# Changing a minibinder against an archaeal pyridoxamine 5'-phosphate oxidase domain protein

The target was an archaeal protein annotated as containing a putative pyridoxamine 5'-phosphate oxidase domain.

Target sequence: MATSEIILEEAPYLNLTTKGRRTGLSRTVELWFAFEDGKLFFLAHENSNWWKDLGKTPRVEIEVGEILFEGTGNLIQEQLEHVFNLFRRKYGDDQVSRWYGGHRSNRRVVAVELGKVLGKRPSEKMRPIELAA

Starting minibinder: MSEEEKKKLKKIIKKQMKKFRKKVKKMIEKMGGKVPEKVLKKIEEMQDKLEKELMELVEEGLGIPPPYAPPISIDDVEQDVEYLLHEVKQ

Folding the sequences together gives this model.
């Protein structure tokens, strides 16, 4: 298991940078995510801008554990239940219900395939995932 | 959650919203007075709705949401305002 995979499995959140679909300006958001089989998965609120921006410009940047990755995003709505299960395992049923528990149809499911590493820093200790509750 | 904790969190939200409203005002000022009244009212409604929703989460005992999970966030409303002003500019 590569060192980057350990960081991806354990980090509680990441920064996603997208290109604004109308302005062309970069915007960075902090997101919960799940990691499985070399892919990152996200549950975007349907009203958020970042998944719409990603739909127009699929090439994105991911920063996690002070590692910067190139990524390519896709909408994968058919995997909604699977990705919710990934989130429940990572963050706990209570936290997912609290913050994501509205209508499931309000969530847009995005996968990001990671590409090359664009940069690194000497890492500090990996932070544990914050416990739900 | 105690009433004291709720009051404390509500003060934090008010400070965040005050800072955000100032930022939006500057964005509008950069438009040089060219923003239609209808758009100004919509932007004000968006800010009011955001504040109300954040306050409701605290009142319900959920607390201040993490920046990455809620159905509505300051960052998304800011970008929505940016998009509206960009459309006016066009």
């Amino acid at each position: 298991m590569a060192t980057s995979e350990i960081i991806l499995e354990e980090a509680p959140y990441l920064n996603l940078t997208t290109k604004g679909r109308r302005t062309g300006l970069s915007r960075t958001v902090e997101l919960w995510f799940a990691f499985e089989d070399g892919k990152l998965f996200f549950l975007a609120h349907e009203n958020s801008n970042w998944w719409k921006d990603l739909g127009k410009t699929p090439r994105v940047e991911i920063e996690v554990g002070e590692i910067l990755f190139e990524g390519t995003g896709n909408l994968i709505q058919e995997q909604l239940e699977h990705v919710f299960n990934l989130f429940r395992r990572k963050y706990g049923d209570d936290q997912v219900s609290r913050w994501y528990g509205g209508h499931r149809s309000n969530r847009r499911v995005v996968a990001v395939e990671l590409g090359k590493v664009l940069g690194k820093r000497p890492s500090e200790k990996m932070r544990p995932i914050e416990l739900a509750a | 959650m105690s009433e004291e904790e709720k009051k404390k969190l509500k003060k934090i939200i008010k400070k965040q919203m005050k800072k955000f409203r100032k930022k939006v005002k500057k964005m509008i000022e950069k438009m040089g007075g060219k923003v239609p009244e209808k758009v100004l009212k919509k932007i004000e409604e968006m800010q009011d709705k955001l504040e109300k929703e954040l306050m409701e989460l605290v009142e319900e005992g959920l607390g201040i949401p993490p920046p990455y999970a809620p159905p509505i966030s300051i960052d998304d409303v800011e970008q929505d305002v940016e998009y509206l002003l960009h459309e006016v500019k066009q």

All structures and binding effects described here were computed rather than measured.

## Helix 3 and the proline-rich loop

The first mutant changed glutamate 87 to glutamine in the binder's third helix, where the glutamate formed a salt bridge with target Arg22. It was predicted to lose much affinity, and no reliable binding pose emerged. Glutamine has a similar shape but no charge, so the charge probably mattered.

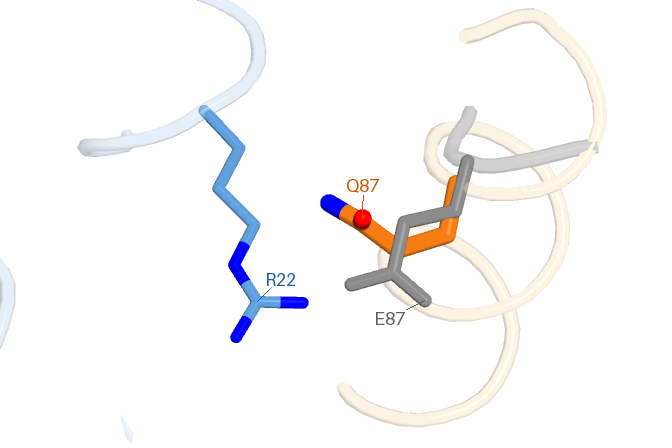
Glutamate 87 to glutamine, overlaid on the earlier pose near Arg22, with the old side chain gray, the new one orange and target residues blue. Here and below, any dashes link polar atoms that lie close in one sampled model; only those that persist from model to model count as bonds in the text.

Changing glutamate 87 to tyrosine replaced the same partner of target Arg22. In silico, this sharply lowered affinity and left the placement uncertain. An aromatic ring can lie against arginine, but apparently could not stand in for the ion pair.

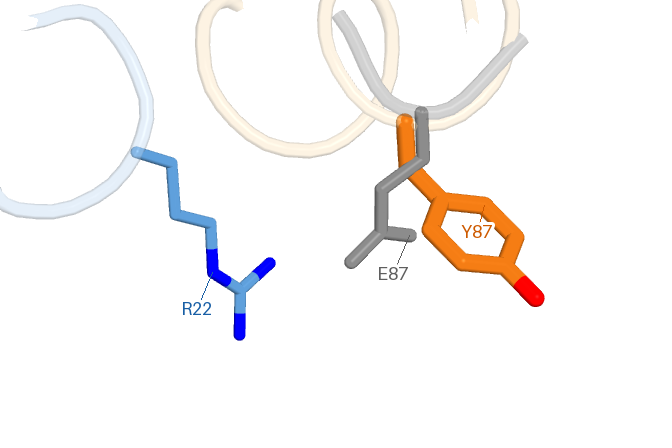
Glutamate 87 to tyrosine, overlaid on the earlier pose near target Arg22.

Next came proline 66 to isoleucine, at a loop residue resting on target Trp99. The mutant was computed to be far worse than the current lead, still the starting design, and had no dependable pose. Isoleucine is nonpolar but lacks the ring that may have held this backbone in shape.

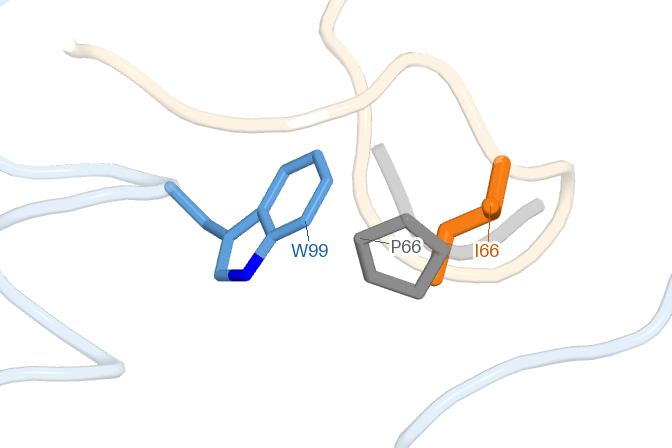
Proline 66 to isoleucine, with target Trp99.

One mutant combined leucine 57 to phenylalanine, alanine 69 to glutamine and tyrosine 83 to phenylalanine. Leu57 had no steady contact, and Ala69 lay against target Trp99 and Tyr100. Tyr83 touched target Arg21, Arg22 and Thr23, hydrogen-bonding to the Arg21 backbone and to Asp53. A large loss of affinity was predicted, with no settled pose. Crowding or the missing hydroxyl could have contributed, but no change could be singled out.

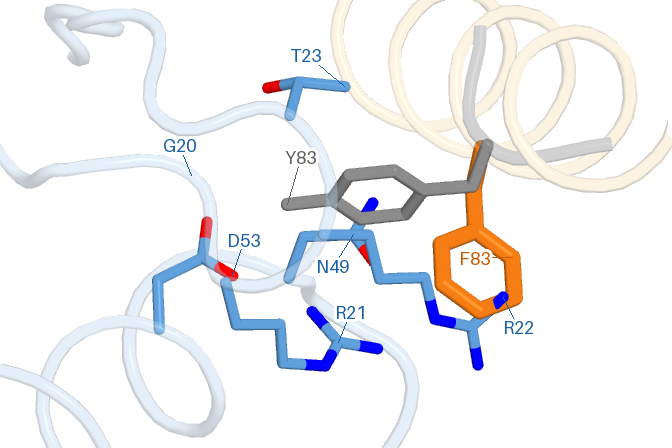
Tyrosine 83 to phenylalanine, overlaid on the earlier pose near target Arg21, Arg22, Thr23 and Asp53.

Proline 66 to alanine put a smaller residue at the contact with target Trp99. Modelled affinity fell steeply, and the binder could not be placed reliably. Since a larger side chain had also suffered, the proline ring seemed more important than size.

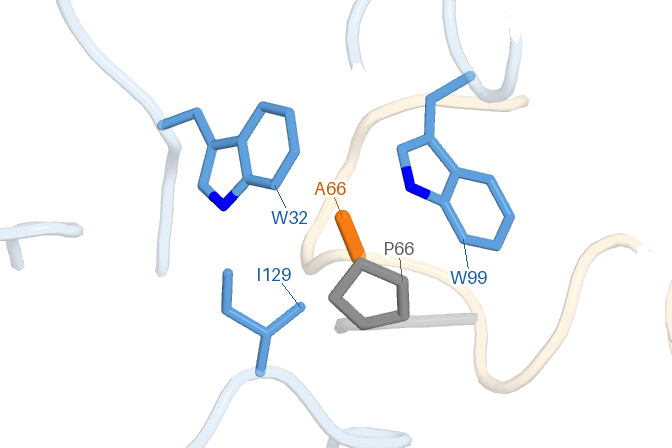
Proline 66 to alanine, with target Trp32, Trp99 and Ile129.

Alanine 69 to glycine removed the methyl group lying against target Trp99 and Tyr100. The prediction roughly matched the current lead, which was kept. The pose shifted, and a backbone hydrogen bond to target Arg107 replaced the packing, perhaps an even trade.

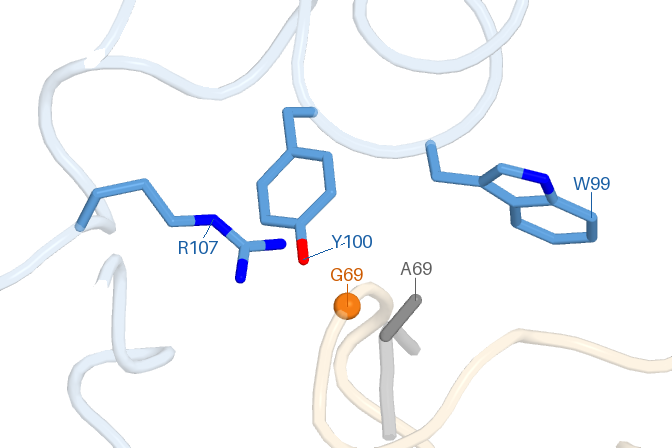
Alanine 69 to glycine, with target Trp99, Tyr100 and Arg107.

## Polar contacts and neighboring loop positions

Glutamate 78 to tyrosine altered a helix 3 residue paired with target Arg27. The mutant was expected to keep about the same affinity and was not adopted. Tyr78 found no steady partner, while binder Asp76 gained a hydrogen bond to target Ser48. This salt bridge seemed dispensable, possibly because binder Glu82 also paired with that arginine.

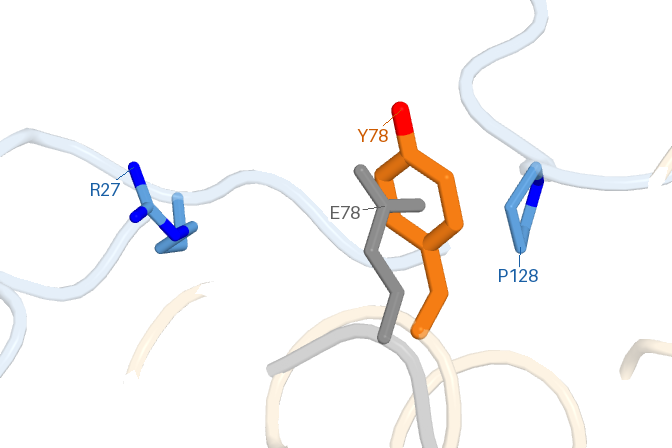
Glutamate 78 to tyrosine, with target Arg27 and Pro128.

Aspartate 80 to asparagine neutralized a side chain hydrogen-bonded to target Asn49. In silico, it raised affinity, and the mutant became the current lead. Asn80 kept the bond, which evidently needed no charge, while binder Tyr83 stopped packing against target Arg21. These contacts did not explain the gain.

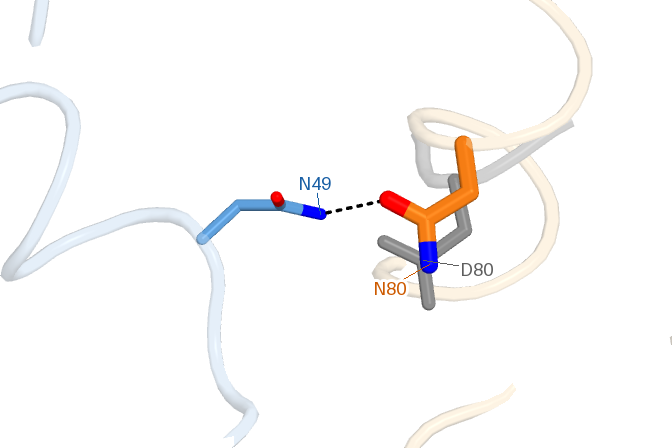
Aspartate 80 to asparagine, with target Asn49.

The next mutant joined tyrosine 68 to phenylalanine, glutamine 79 to leucine and tyrosine 83 to phenylalanine. Tyr68 lay against target Glu30, Leu31 and Trp32, and Gln79 against target Arg27 and Asn49. Gln79 and Tyr83 both hydrogen-bonded to target Asp53, with Tyr83 also engaging Arg21 through Thr23. The computed result was far worse than the current lead, without a trustworthy pose. Each change removed a polar group, so lost hydrogen bonding was a plausible shared cause.

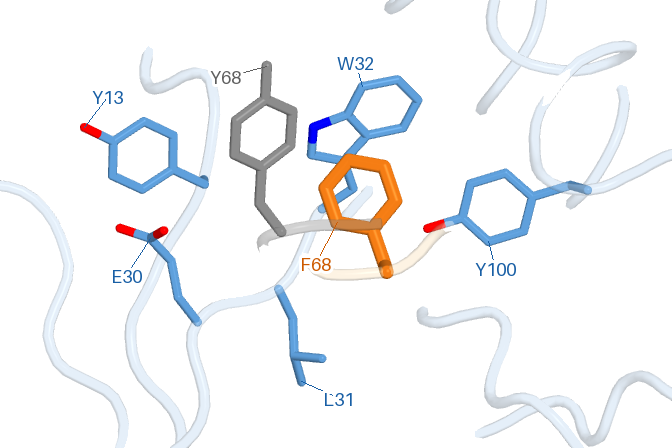
Tyrosine 68 to phenylalanine, overlaid on the earlier pose near target Glu30, Leu31 and Trp32.

Glutamate 82 to arginine reversed a charge paired with target Arg27. The mutant was predicted to lose much affinity and had no clear pose. Repulsion between the arginines was the likely reason.

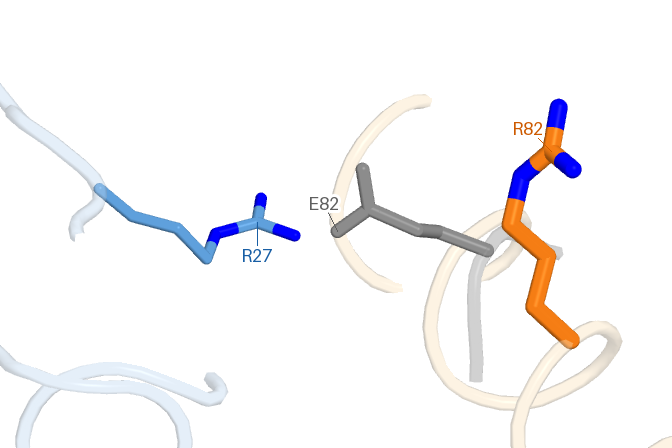
Glutamate 82 to arginine, with target Arg27.

Proline 66 to valine revisited the contact with target Trp99. In the model, affinity dropped and the pose was uncertain. The penalty was milder than for isoleucine or alanine, but even a similarly sized residue apparently could not supply proline's constraint.

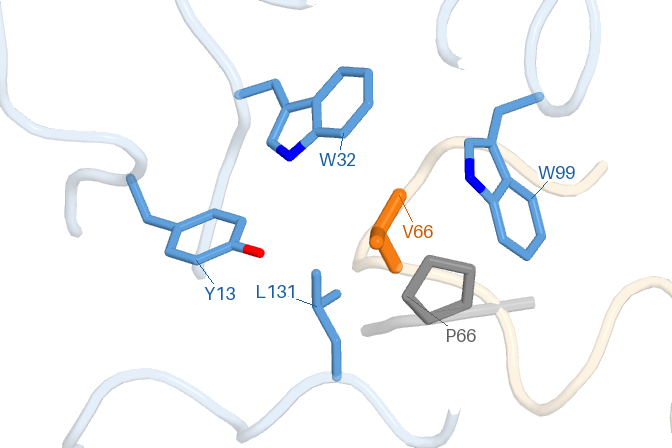
Proline 66 to valine, with target Tyr13, Trp32, Trp99 and Leu131.

Proline 65 to leucine, aspartate 75 to asparagine and glutamate 82 to glutamine came together. Pro65 rested on target Trp99, Asp75 grazed target Arg27, and Glu82 formed a salt bridge with that arginine. Against the current lead, the prediction was far worse, and no convincing pose remained. A looser loop, reduced negative charge or both might have been responsible.

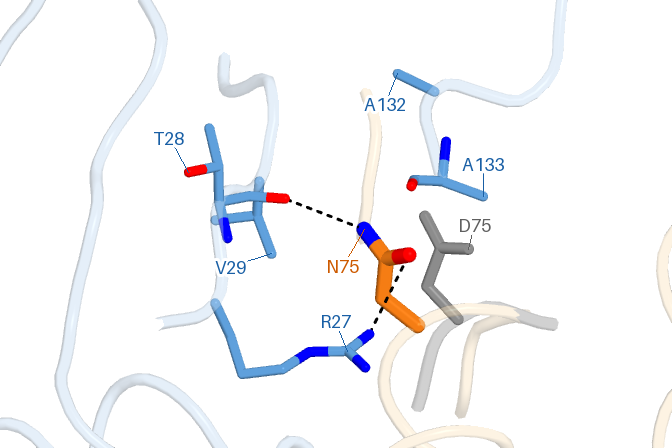
Aspartate 75 to asparagine, with target Arg27, Thr28 and Val29.

## The loop and its junction with helix 3

Tyrosine 68 to arginine replaced the ring lying against target Glu30, Leu31 and Trp32. The mutant was expected to bind much more weakly and could not be positioned with confidence. Despite the nearby glutamate, a long, charged side chain probably fitted this partly nonpolar patch poorly.

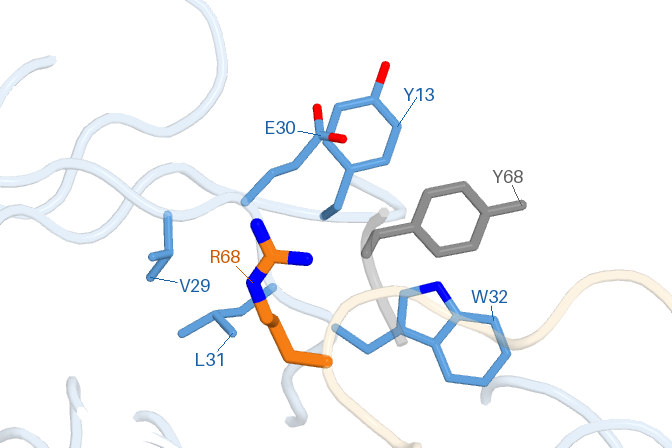
Tyrosine 68 to arginine, overlaid on the earlier pose near target Glu30, Leu31 and Trp32.

Aspartate 76 to asparagine changed a residue that touched target Ser48 and hydrogen-bonded to Asn49. In silico, affinity was essentially unaltered, and the current lead stayed. Asn76 held both partners and also bonded to the target's Asn47 backbone, while binder Pro67 reached target Arg127. Hydrogen bonding appeared to matter more here than charge.

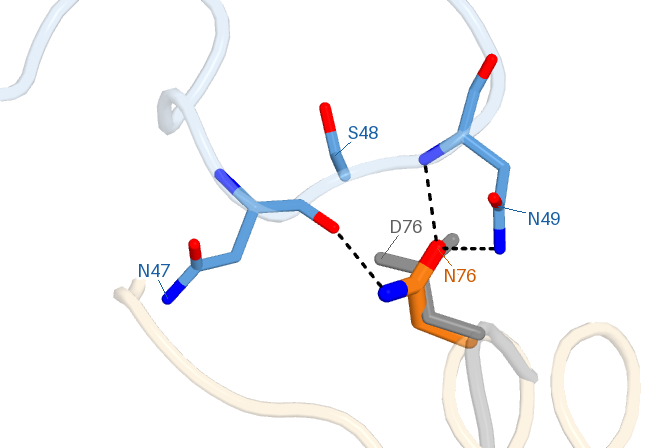
Aspartate 76 to asparagine, with target Asn47, Ser48 and Asn49.

Tyrosine 68 to asparagine put a short amide in place of the ring against target Glu30, Leu31 and Trp32. It was computed to be better than the current lead and replaced it. Asn68 touched target Val29 and hydrogen-bonded to the Glu30 backbone. Binder Leu62, Pro66 and Pro67 gained packing against target Arg98, Trp32 and Tyr13, respectively. The small amide probably anchored the loop to the strand while letting its neighbors settle closer.

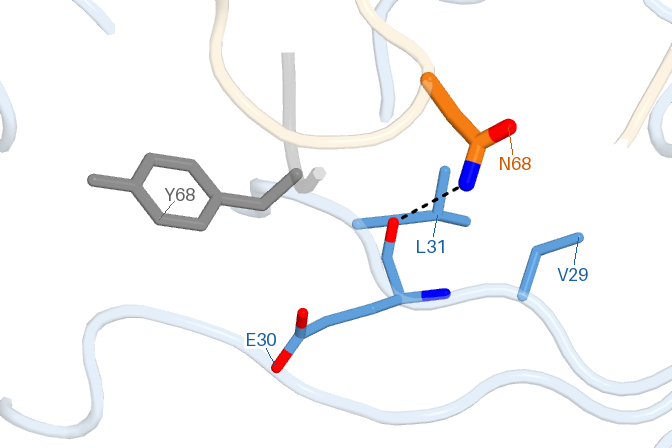
Tyrosine 68 to asparagine, with the old binder overlaid on the new pose near target Val29, Glu30 and Leu31.

Asparagine 68 to valine then altered this contact with target Val29 and the Glu30 backbone. A large loss of affinity was predicted. The pose moved, Val68 lay against target Trp32 and Trp99, and binder Ala69 and Asp75 left target Tyr100 and Val29. Hydrogen bonds around target Ser48 and Asn49 also rearranged. Smallness alone was evidently insufficient, probably because valine's side chain cannot hydrogen-bond.

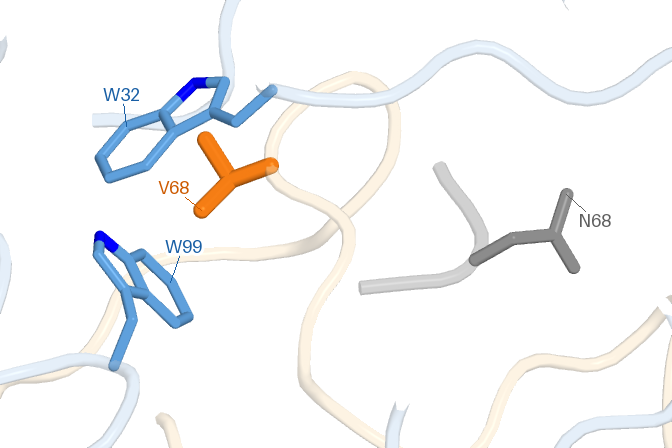
Asparagine 68 to valine, with the old binder overlaid on the new pose near target Trp32 and Trp99.

Proline 70 to glycine changed a loop residue that only brushed target His45. Modelled affinity rose, making this the current lead. Gly70 remained just as marginal, while binder Leu62 lost contact with target Arg98 and binder Asp76 lost its bond to target Ser48. The contacts offered no explanation, although added backbone freedom may have eased strain.

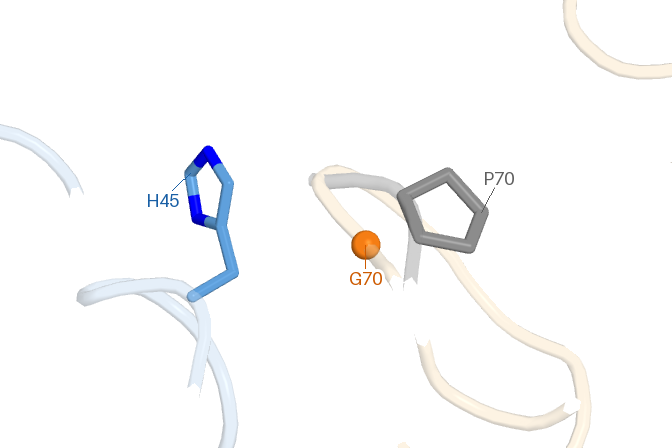
Proline 70 to glycine, with target His45.

## Contacts from the binder's helices

Another mutant combined glutamate 53 to tyrosine, tyrosine 83 to glutamate and histidine 86 to phenylalanine. Binder Glu53 had no steady contact. Tyr83 hydrogen-bonded to target Asp53 and the Arg21 backbone and touched Arg22 and Thr23, while His86 bonded to the target's Arg22 backbone and touched Thr23. The prediction beat the current lead, and all three changes were carried forward.

Tyr53 still had no steady partner, Phe86 lay against target Thr23, and Glu83 packed against target Arg22 despite sitting near the like-charged target Asp53. Binder Leu62 regained target Arg98, and binder Pro71 made a backbone hydrogen bond to target Asn47. An acid beside arginine may have helped, but credit could not be divided. Tyr83's hydrogen bonds were dispensable in this setting.

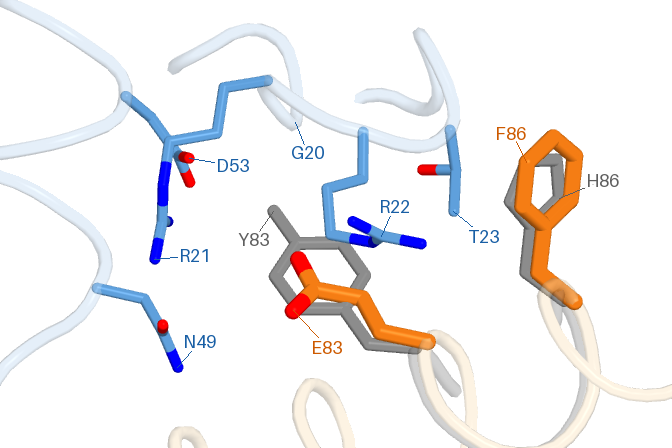
Tyrosine 83 to glutamate and histidine 86 to phenylalanine, with target Arg21, Arg22, Thr23 and Asp53.

Glutamine 16 to asparagine shortened a helix 1 residue with no steady target contact. The mutant was predicted to keep about the same affinity and was not adopted. Asn16 touched target Ile129, and binder Glu83 no longer sat close to target Asp53, apparently to little net effect.

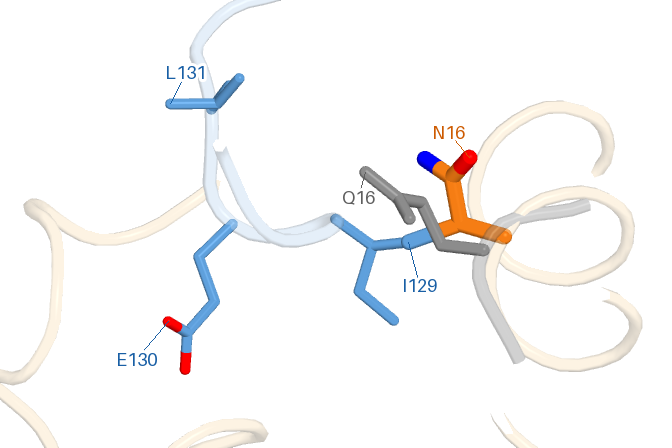
Glutamine 16 to asparagine, with target Ile129, Glu130 and Leu131.

## The interface as a whole

The best design carried Tyr53, Asn68, Gly70, Asn80, Glu83 and Phe86. Its predicted binding was far better than that of the start, with a confidently modelled interface.

Final minibinder: MSEEEKKKLKKIIKKQMKKFRKKVKKMIEKMGGKVPEKVLKKIEEMQDKLEKYLMELVEEGLGIPPPNAGPISIDDVEQNVEELLFEVKQ

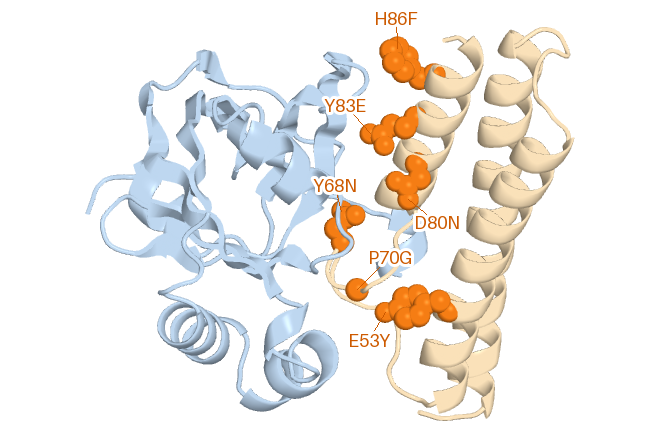
The final complex, with the target pale blue, the binder pale orange and side chains differing from the start as orange spheres.

The predictions favored nonpolar cover for target Trp99, supplied by binder Leu57, Leu62, Pro65 and Pro66, with Pro66 also reaching target Trp32. Every substitute tried at position 66 was expected to weaken binding. In the same loop, they favored asparagine at 68 to bond with the target's strand backbone, alanine or glycine at 69, and glycine over proline at 70.

Along helix 3, they favored hydrogen-bonding side chains: aspartate or asparagine at 76 and asparagine at 80 for target Asn49, with Gln79, never changed alone, bonding to target Asp53. Glu82 suited target Arg27, whereas Glu78 was replaceable. Glu87 mattered opposite target Arg22 in the starting design, though it was not among the final contacts, where Glu83 touched that arginine. Glu83 and Phe86 were supported only as part of a combination. The predictions argued against replacing Pro66, putting arginine or valine at 68, neutralizing Glu87 and placing a positive charge at 82.